User: Which surface of the putative mRNA interferase YoeB from Burkholderiales does this helical minibinder cover?

Target: MTQKKKAKNKAAVASNCKVAWSDHAWDDYLYWQKHNLAIVGEINGLIEEISRDPFRGTGKPEALRGDLTGFWSRRITKEDRLVYIVMEGVIHVMACRFHYE

Starting binder: MSKYLKRLKKRYKKIKKEYKKEKKRLKKEGYTNQEIVEAFFALIEKGDSKMKNLSNAVKYLEEERKQ

Structure prediction before any mutation:
């Protein structure tokens, strides 16, 4: 119920496949909207590339290992990473702020 | 590793096993692959007393969509 507006806004981002945002990732995205629109543009560009080829493109795509096998990371800035996984044709963005390795 | 990524790792590992076990049955009940995957990620993010397993999560999200 409370997620309906968030789901609608999340779905409007990608041009040719569905994008779903975790609540954590959406809060990260809103942070960037308030503090640095250039970073929003970088994230949007990465998502568009992922929709065409999840495993190749800019941001030095790297497959995560171990218990996160299936997830991928792309660089947004020196400090920030886009963490995502594609399942059943949907891009699931799990984080888009900070680098935690 | 961040607190979030540690929690994601723990929950993903657990729920992935459940997904493999339950996917076929939930499809027989009429749920689409997309609905099951949405429930999968809802569990990873917000597993609590209302969404303790994949079947509960699928039903919870179905009810939410009707509003």
């Amino acid at each position: 119920m409370t997620q309906k507006k968030k789901a609608k806004n999340k779905a409007a981002v990608a041009s040719n496949c569905k994008v779903a945002w975790s609540d954590h990732a959406w809060d990260d995205y809103l942070y960037w909207q308030k503090h640095n629109l250039a970073i929003v543009g970088e994230i949007n560009g990465l998502i568009e590339e992922i929709s065409r080829d999840p495993f190749r493109g800019t941001g030095k795509p790297e497959a995560l290992r171990g218990d996160l096998t299936g997830f991928w990371s792309r660089r947004i800035t020196k400090e920030d990473r886009l963490v995502y996984i594609v399942m059943e044709g949907v891009i699931h963005v799990m984080a888009c702020r900070f680098h935690y390795e | 590793m961040s607190k979030y990524l540690k929690r994601l790792k723990k929950r993903y590992k657990k729920i992935k096993k459940e997904y493999k076990k339950e996917k076929k049955r939930l499809k027989k009940e009429g749920y689409t692959n997309q609905e099951i995957v949405e429930a999968f990620f809802a569990l990873i993010e917000k597993g609590d007393s209302k969404m303790k397993n994949l079947s509960n999560a699928v039903k919870y999200l179905e009810e939410e969509r009707k509003q």

Reply: It covers strands bearing the target's Phe71, Ile85, Met87 and Met94, bordered by acidic Asp23, Asp67 and Glu88 and a tail containing Tyr100. All structures and binding effects here are computed, not measured, and may be mistaken. Each round mutates the incumbent, the best design so far.

User: Round one makes S2T, K9Q and E64M. The binder's Ser2 touches the target's Tyr100, Lys9 touches Asp67 and Leu68, and Glu64 has no steady partner. Does the variant gain or lose predicted affinity?

Reply: It gains predicted affinity and becomes the incumbent. The pose shifts: binder Thr2 and Gln9 hydrogen-bond to the target backbone at Tyr100 and Thr69, respectively, while Met64 makes no lasting contact. Those bonds may help, but no mutation is tested alone.

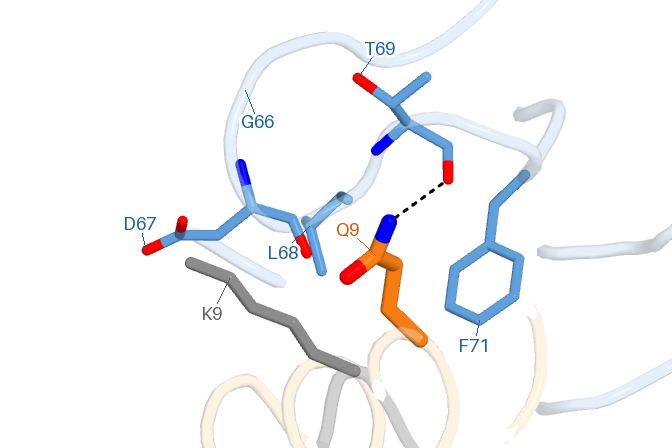
K9Q near target Asp67, Leu68 and Thr69, with the old side chain gray, the new orange and target residues blue. The close-ups each come from a single predicted structure, whose polar contacts are dashed; only those that persist from model to model count as bonds in the text.

User: Do K6R, Y19H and F41Y strengthen the modelled hold? Binder Lys6 pairs with target Asp67, Tyr19 meets Met87 and Glu88, and Phe41 rests on Ile85, Met87, Val90 and His92.

Reply: No, predicted binding gets much weaker, with no reliable placement. Adding a hydroxyl at 41 may be costly in such greasy surroundings.

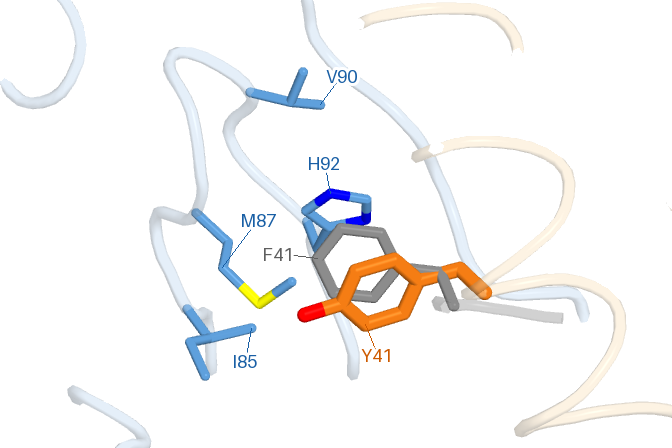
F41Y beside target Ile85, Met87 and His92.

User: Is the target predicted to be bound less tightly after L5F, Q9R and N33D? Binder Leu5 touches target Phe71 and Val83, Gln9 lies against the Asp67 loop and Phe71, and Asn33 grazes Glu88.

Reply: No, more tightly in the prediction, so all three are carried forward. The pose shifts again. Binder Phe5 spans target Val83, Ala95, Phe98, His99 and Tyr100, and Arg9 hydrogen-bonds to Tyr100's backbone. Their greater reach plausibly outweighs placing Asp33 beside the like-charged Glu88.

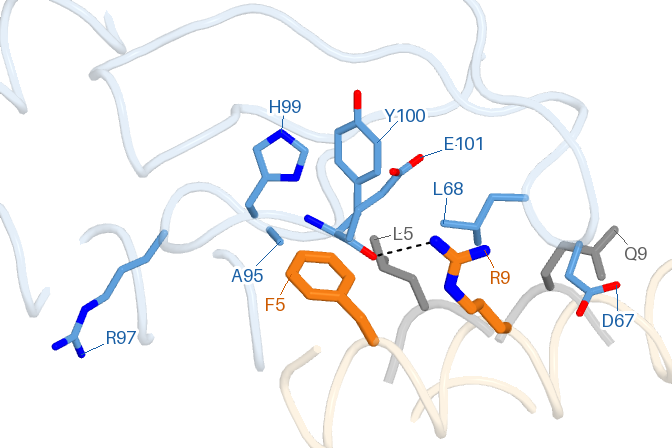
L5F and Q9R near target Asp67, Ala95 and Tyr100.

User: Tell me how Y4N, R9W and V37S affect computed affinity. Binder Tyr4 touches target His24 and Met94, Arg9 bridges Asp67, Leu68 and Tyr100, and Val37 meets Met87 and Glu88.

Reply: Predicted affinity drops sharply, so the incumbent stays. In a different pose, binder Asn4 only brushes Tyr100, Trp9 lies on Met94, and Ser37 retains just Glu88. Losing nonpolar cover and backbone hydrogen bonds probably contributes.

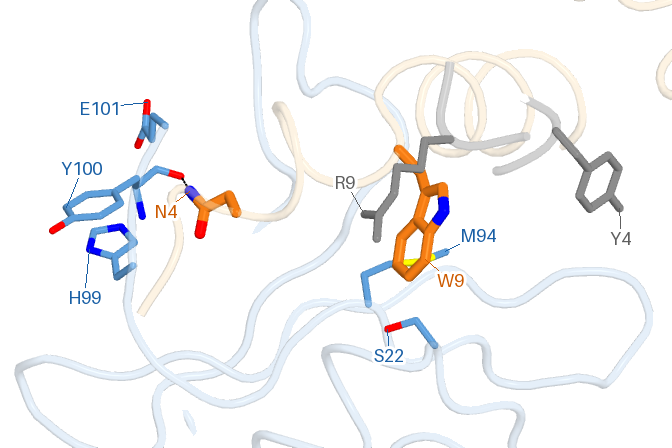
R9W and Y4N near target Met94 and Tyr100, with the old binder overlaid on the new pose.

User: Is the expected hold stronger with R9P, Y19D and F40Q? Binder Arg9 reaches the target's tail, while Tyr19 and Phe40 both cover Met87.

Reply: No, it is predicted to be far weaker, and the pose is uncertain. Proline likely disrupts the first helix, and polar replacements suit methionine poorly.

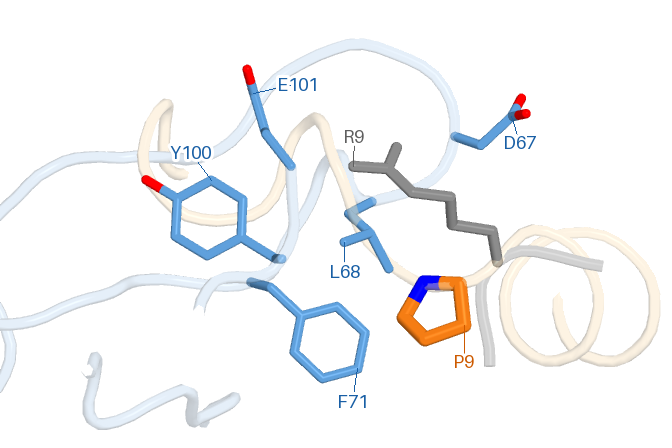
R9P overlaid on the incumbent's pose near target Asp67 and Tyr100.

User: Will R9N, K16S and F41V loosen modelled binding? Binder Arg9 and Lys16 bond to the target backbone at Tyr100 and Thr69; Phe41 covers Ile85, Met87, His92 and Met94.

Reply: Yes, greatly, by prediction, and no dependable pose emerges. All three replacements are shorter and may fall short of their partners.

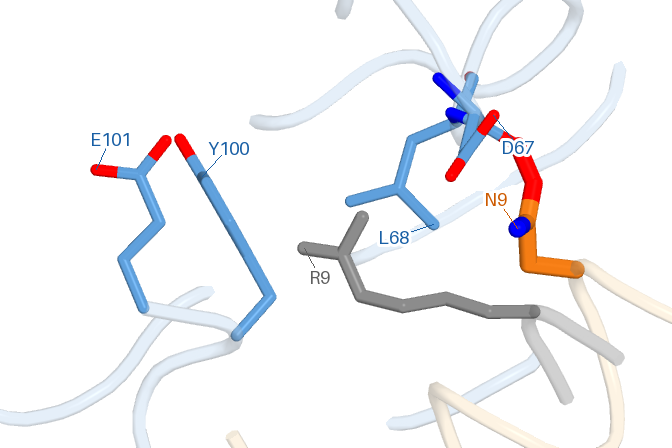
R9N near target Asp67, Leu68 and Tyr100.

User: Do K16F, Y19W and E45A gain or lose computed affinity? Binder Lys16 bonds to target Thr69, Tyr19 touches Met87, and Glu45 sits against Ser22 near Asp23.

Reply: They lose much predicted affinity, leaving the placement unclear. Any relief of repulsion from Asp23 may be outweighed by the added bulk and phenylalanine's inability to keep the Thr69 bond.

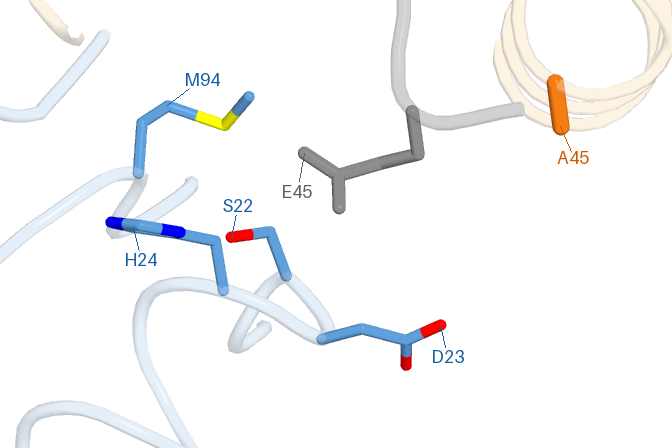
E45A overlaid on the incumbent's pose near target Ser22 and Asp23.

User: Do L8K, R9W and K16N strengthen predicted binding? Binder Leu8 nestles against target Leu68, Phe71 and Met94, with Arg9 and Lys16 making their backbone bonds.

Reply: No, modelled binding weakens greatly, without a trustworthy pose. Burying lysine's charge among nonpolar residues is one plausible cost.

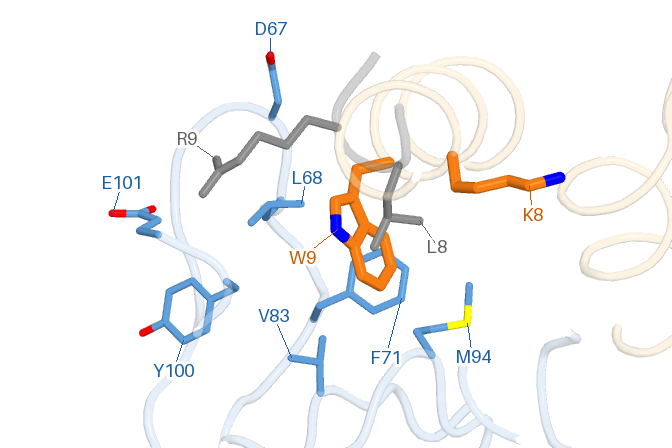
R9W and L8K near target Leu68, Phe71 and Met94.

User: Is the target expected to be held less tightly after T2S, Y12G and N56D? Binder Thr2 touches target Phe98; Tyr12 covers Leu68, Phe71 and Ile85 and bonds to Thr69's backbone; Asn56 has no steady partner.

Reply: Yes, far less tightly in the model, which cannot place the binder convincingly. Glycine removes a well-connected ring and may also destabilize the helix.

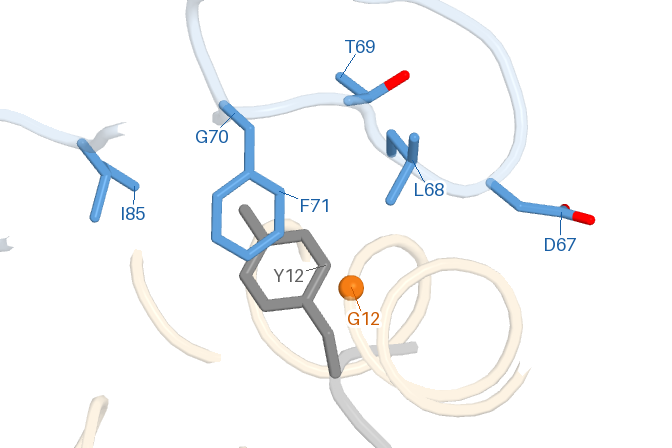
Y12G beside target Leu68, Thr69, Phe71 and Ile85.

User: Tell me which way F5H, Y19N and D33K move predicted affinity. Binder Phe5 lies between target Val83 and the tail, Tyr19 on Met87, and Asp33 beside Glu88.

Reply: Steeply down, as computed, with the pose unresolved. Lysine should suit Glu88, but more polar residues at 5 and 19 probably sacrifice too much packing.

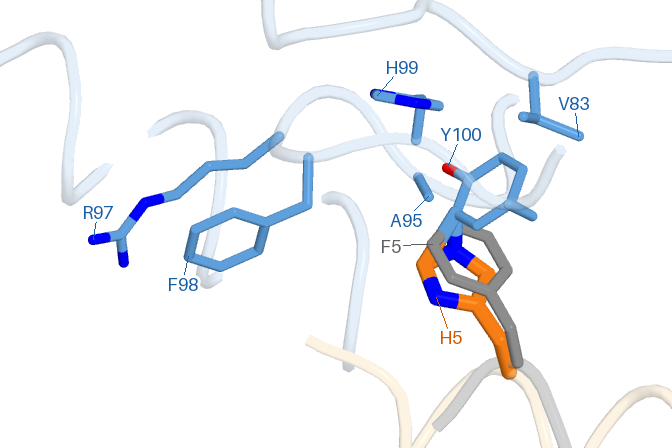
F5H near target Val83, Phe98 and Tyr100.

User: Do Y19D, D33H and F41Q improve the modelled grip? Binder Tyr19 and Phe41 share target Met87, and Asp33 borders Glu88.

Reply: No, the expected grip is much weaker and no pose is convincing. Replacing both rings with polar groups likely leaves the strands poorly covered.

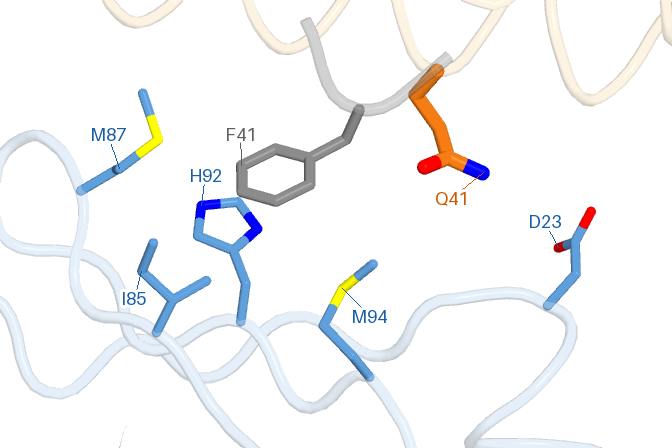
F41Q overlaid on the incumbent's pose near target Ile85, Met87 and Met94.

User: Will computed binding be looser after Y12A, Y19N and D33K? Binder Tyr12 spans target Leu68, Thr69, Phe71 and Ile85, Tyr19 meets Met87, and Asp33 meets Glu88.

Reply: Yes, much looser by prediction. The pose shifts, binder Ala12 touches only Asp67, and neither Asn19 nor Lys33 finds a steady partner. Arg9 also loses its Tyr100 bond. Since alanine favors helices, the missing rings seem a likelier cause than helix instability.

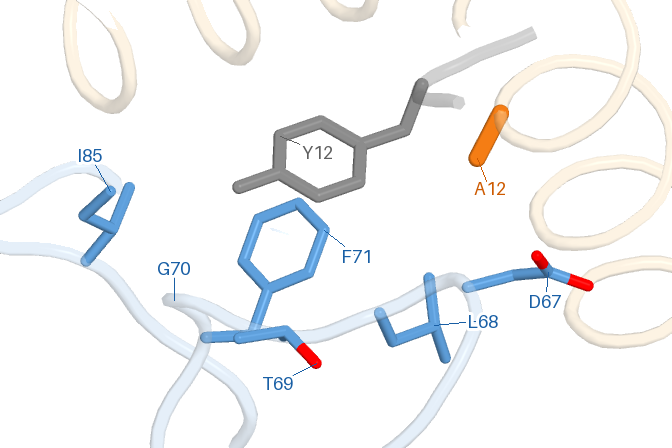
Y12A beside target Asp67, Thr69 and Phe71.

User: Do F5N, F41L and E45Q raise or lower expected affinity? Binder Phe5 contacts the target's tail, Phe41 its strands, and Glu45 its Ser22.

Reply: They lower predicted affinity greatly, and the placement is unreliable. Leucine stays nonpolar, but shrinking both rings may leave gaps.

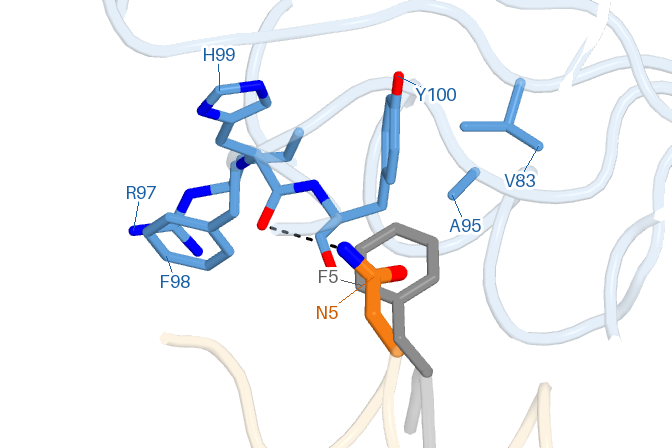
F5N near target Val83, Ala95 and Phe98.

User: Do R9E, Y12G and V37I strengthen the predicted hold? Binder Arg9 touches target Asp67, Tyr12 covers Phe71, and Val37 touches Met87 and Glu88.

Reply: No, the computed hold is far weaker, with no credible pose. Glutamate may repel Asp67, though Y12G could account for the loss too.

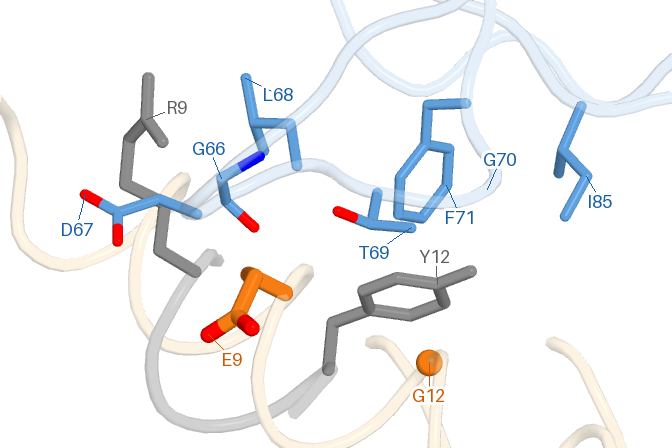
R9E and Y12G near target Asp67, Thr69 and Phe71.

User: Is the target predicted to be bound less tightly after K13E, K23R and F41Y? Binder Lys13 and Lys23 form salt bridges with target Asp67 and Glu88, and Phe41 covers the strands.

Reply: Yes, much less tightly, as modelled. Binder Glu13 hardly reaches Asp67, Arg23 has no stable contact, and Tyr41 misses Met94. Arg9 gains a salt bridge to Asp67, apparently too little to offset these losses.

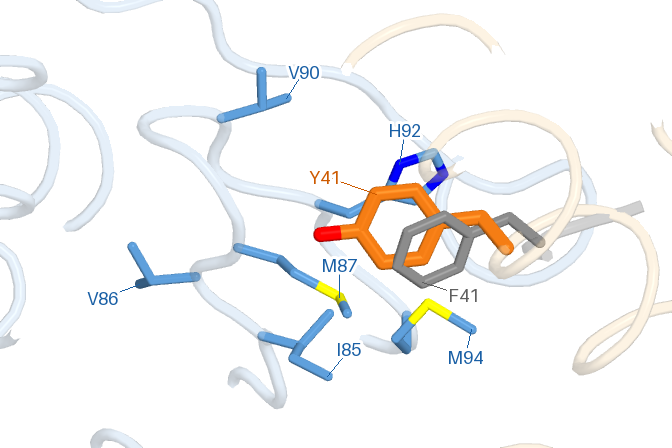
F41Y near target Ile85, Met87, His92 and Met94.

User: Tell me whether F5W, F40M and F41S gain or lose modelled affinity. Binder Phe5 meets target Val83 and the tail, while Phe40 and Phe41 share Met87.

Reply: They lose heavily in the prediction, and the pose is in doubt. Tryptophan may crowd its site, while serine offers little nonpolar surface.

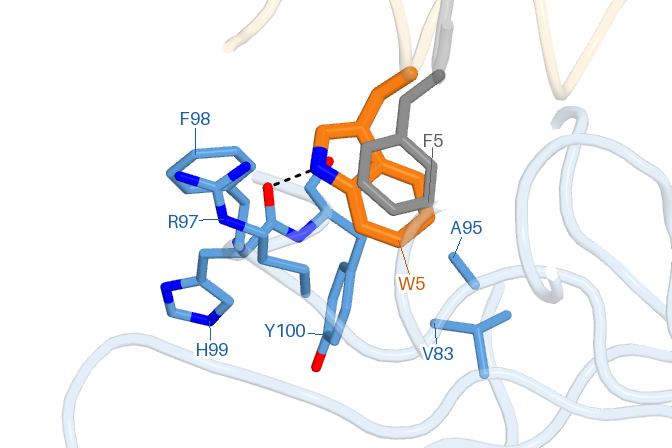
F5W near target Val83, Phe98 and Tyr100.

User: Which design is best overall?

Reply: The round-three incumbent, carrying S2T, L5F, K9R, N33D and E64M. It is predicted to bind far better than the start, with a confidently modelled interface.

Final binder: MTKYFKRLRKRYKKIKKEYKKEKKRLKKEGYTDQEIVEAFFALIEKGDSKMKNLSNAVKYLEEMRKQ

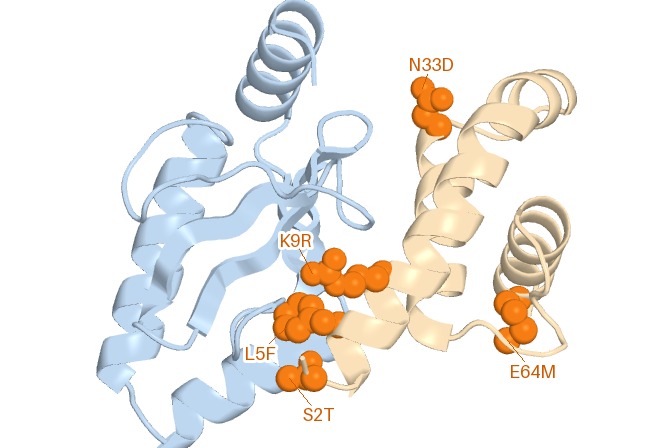
The final complex, target pale blue and binder pale orange, with mutated side chains as orange spheres.

User: What does this target want from a binder?

Reply: The predictions favor broad nonpolar coverage: binder Phe5 against the target's tail, Leu8 and Tyr12 over Leu68 and Phe71, Tyr4 on Met94, and Tyr19, Val37, Phe40 and Phe41 around Met87. At the rim, they favor long, positive side chains, with Arg9 and Lys16 reaching target backbone and Lys13 and Lys23 pairing with Asp67 and Glu88.

They disfavor shrinking the rings or making them more polar, burying charge, placing acids near Asp67, and putting proline or glycine in the first helix. Because mutations always come in groups, each individual preference remains an inference.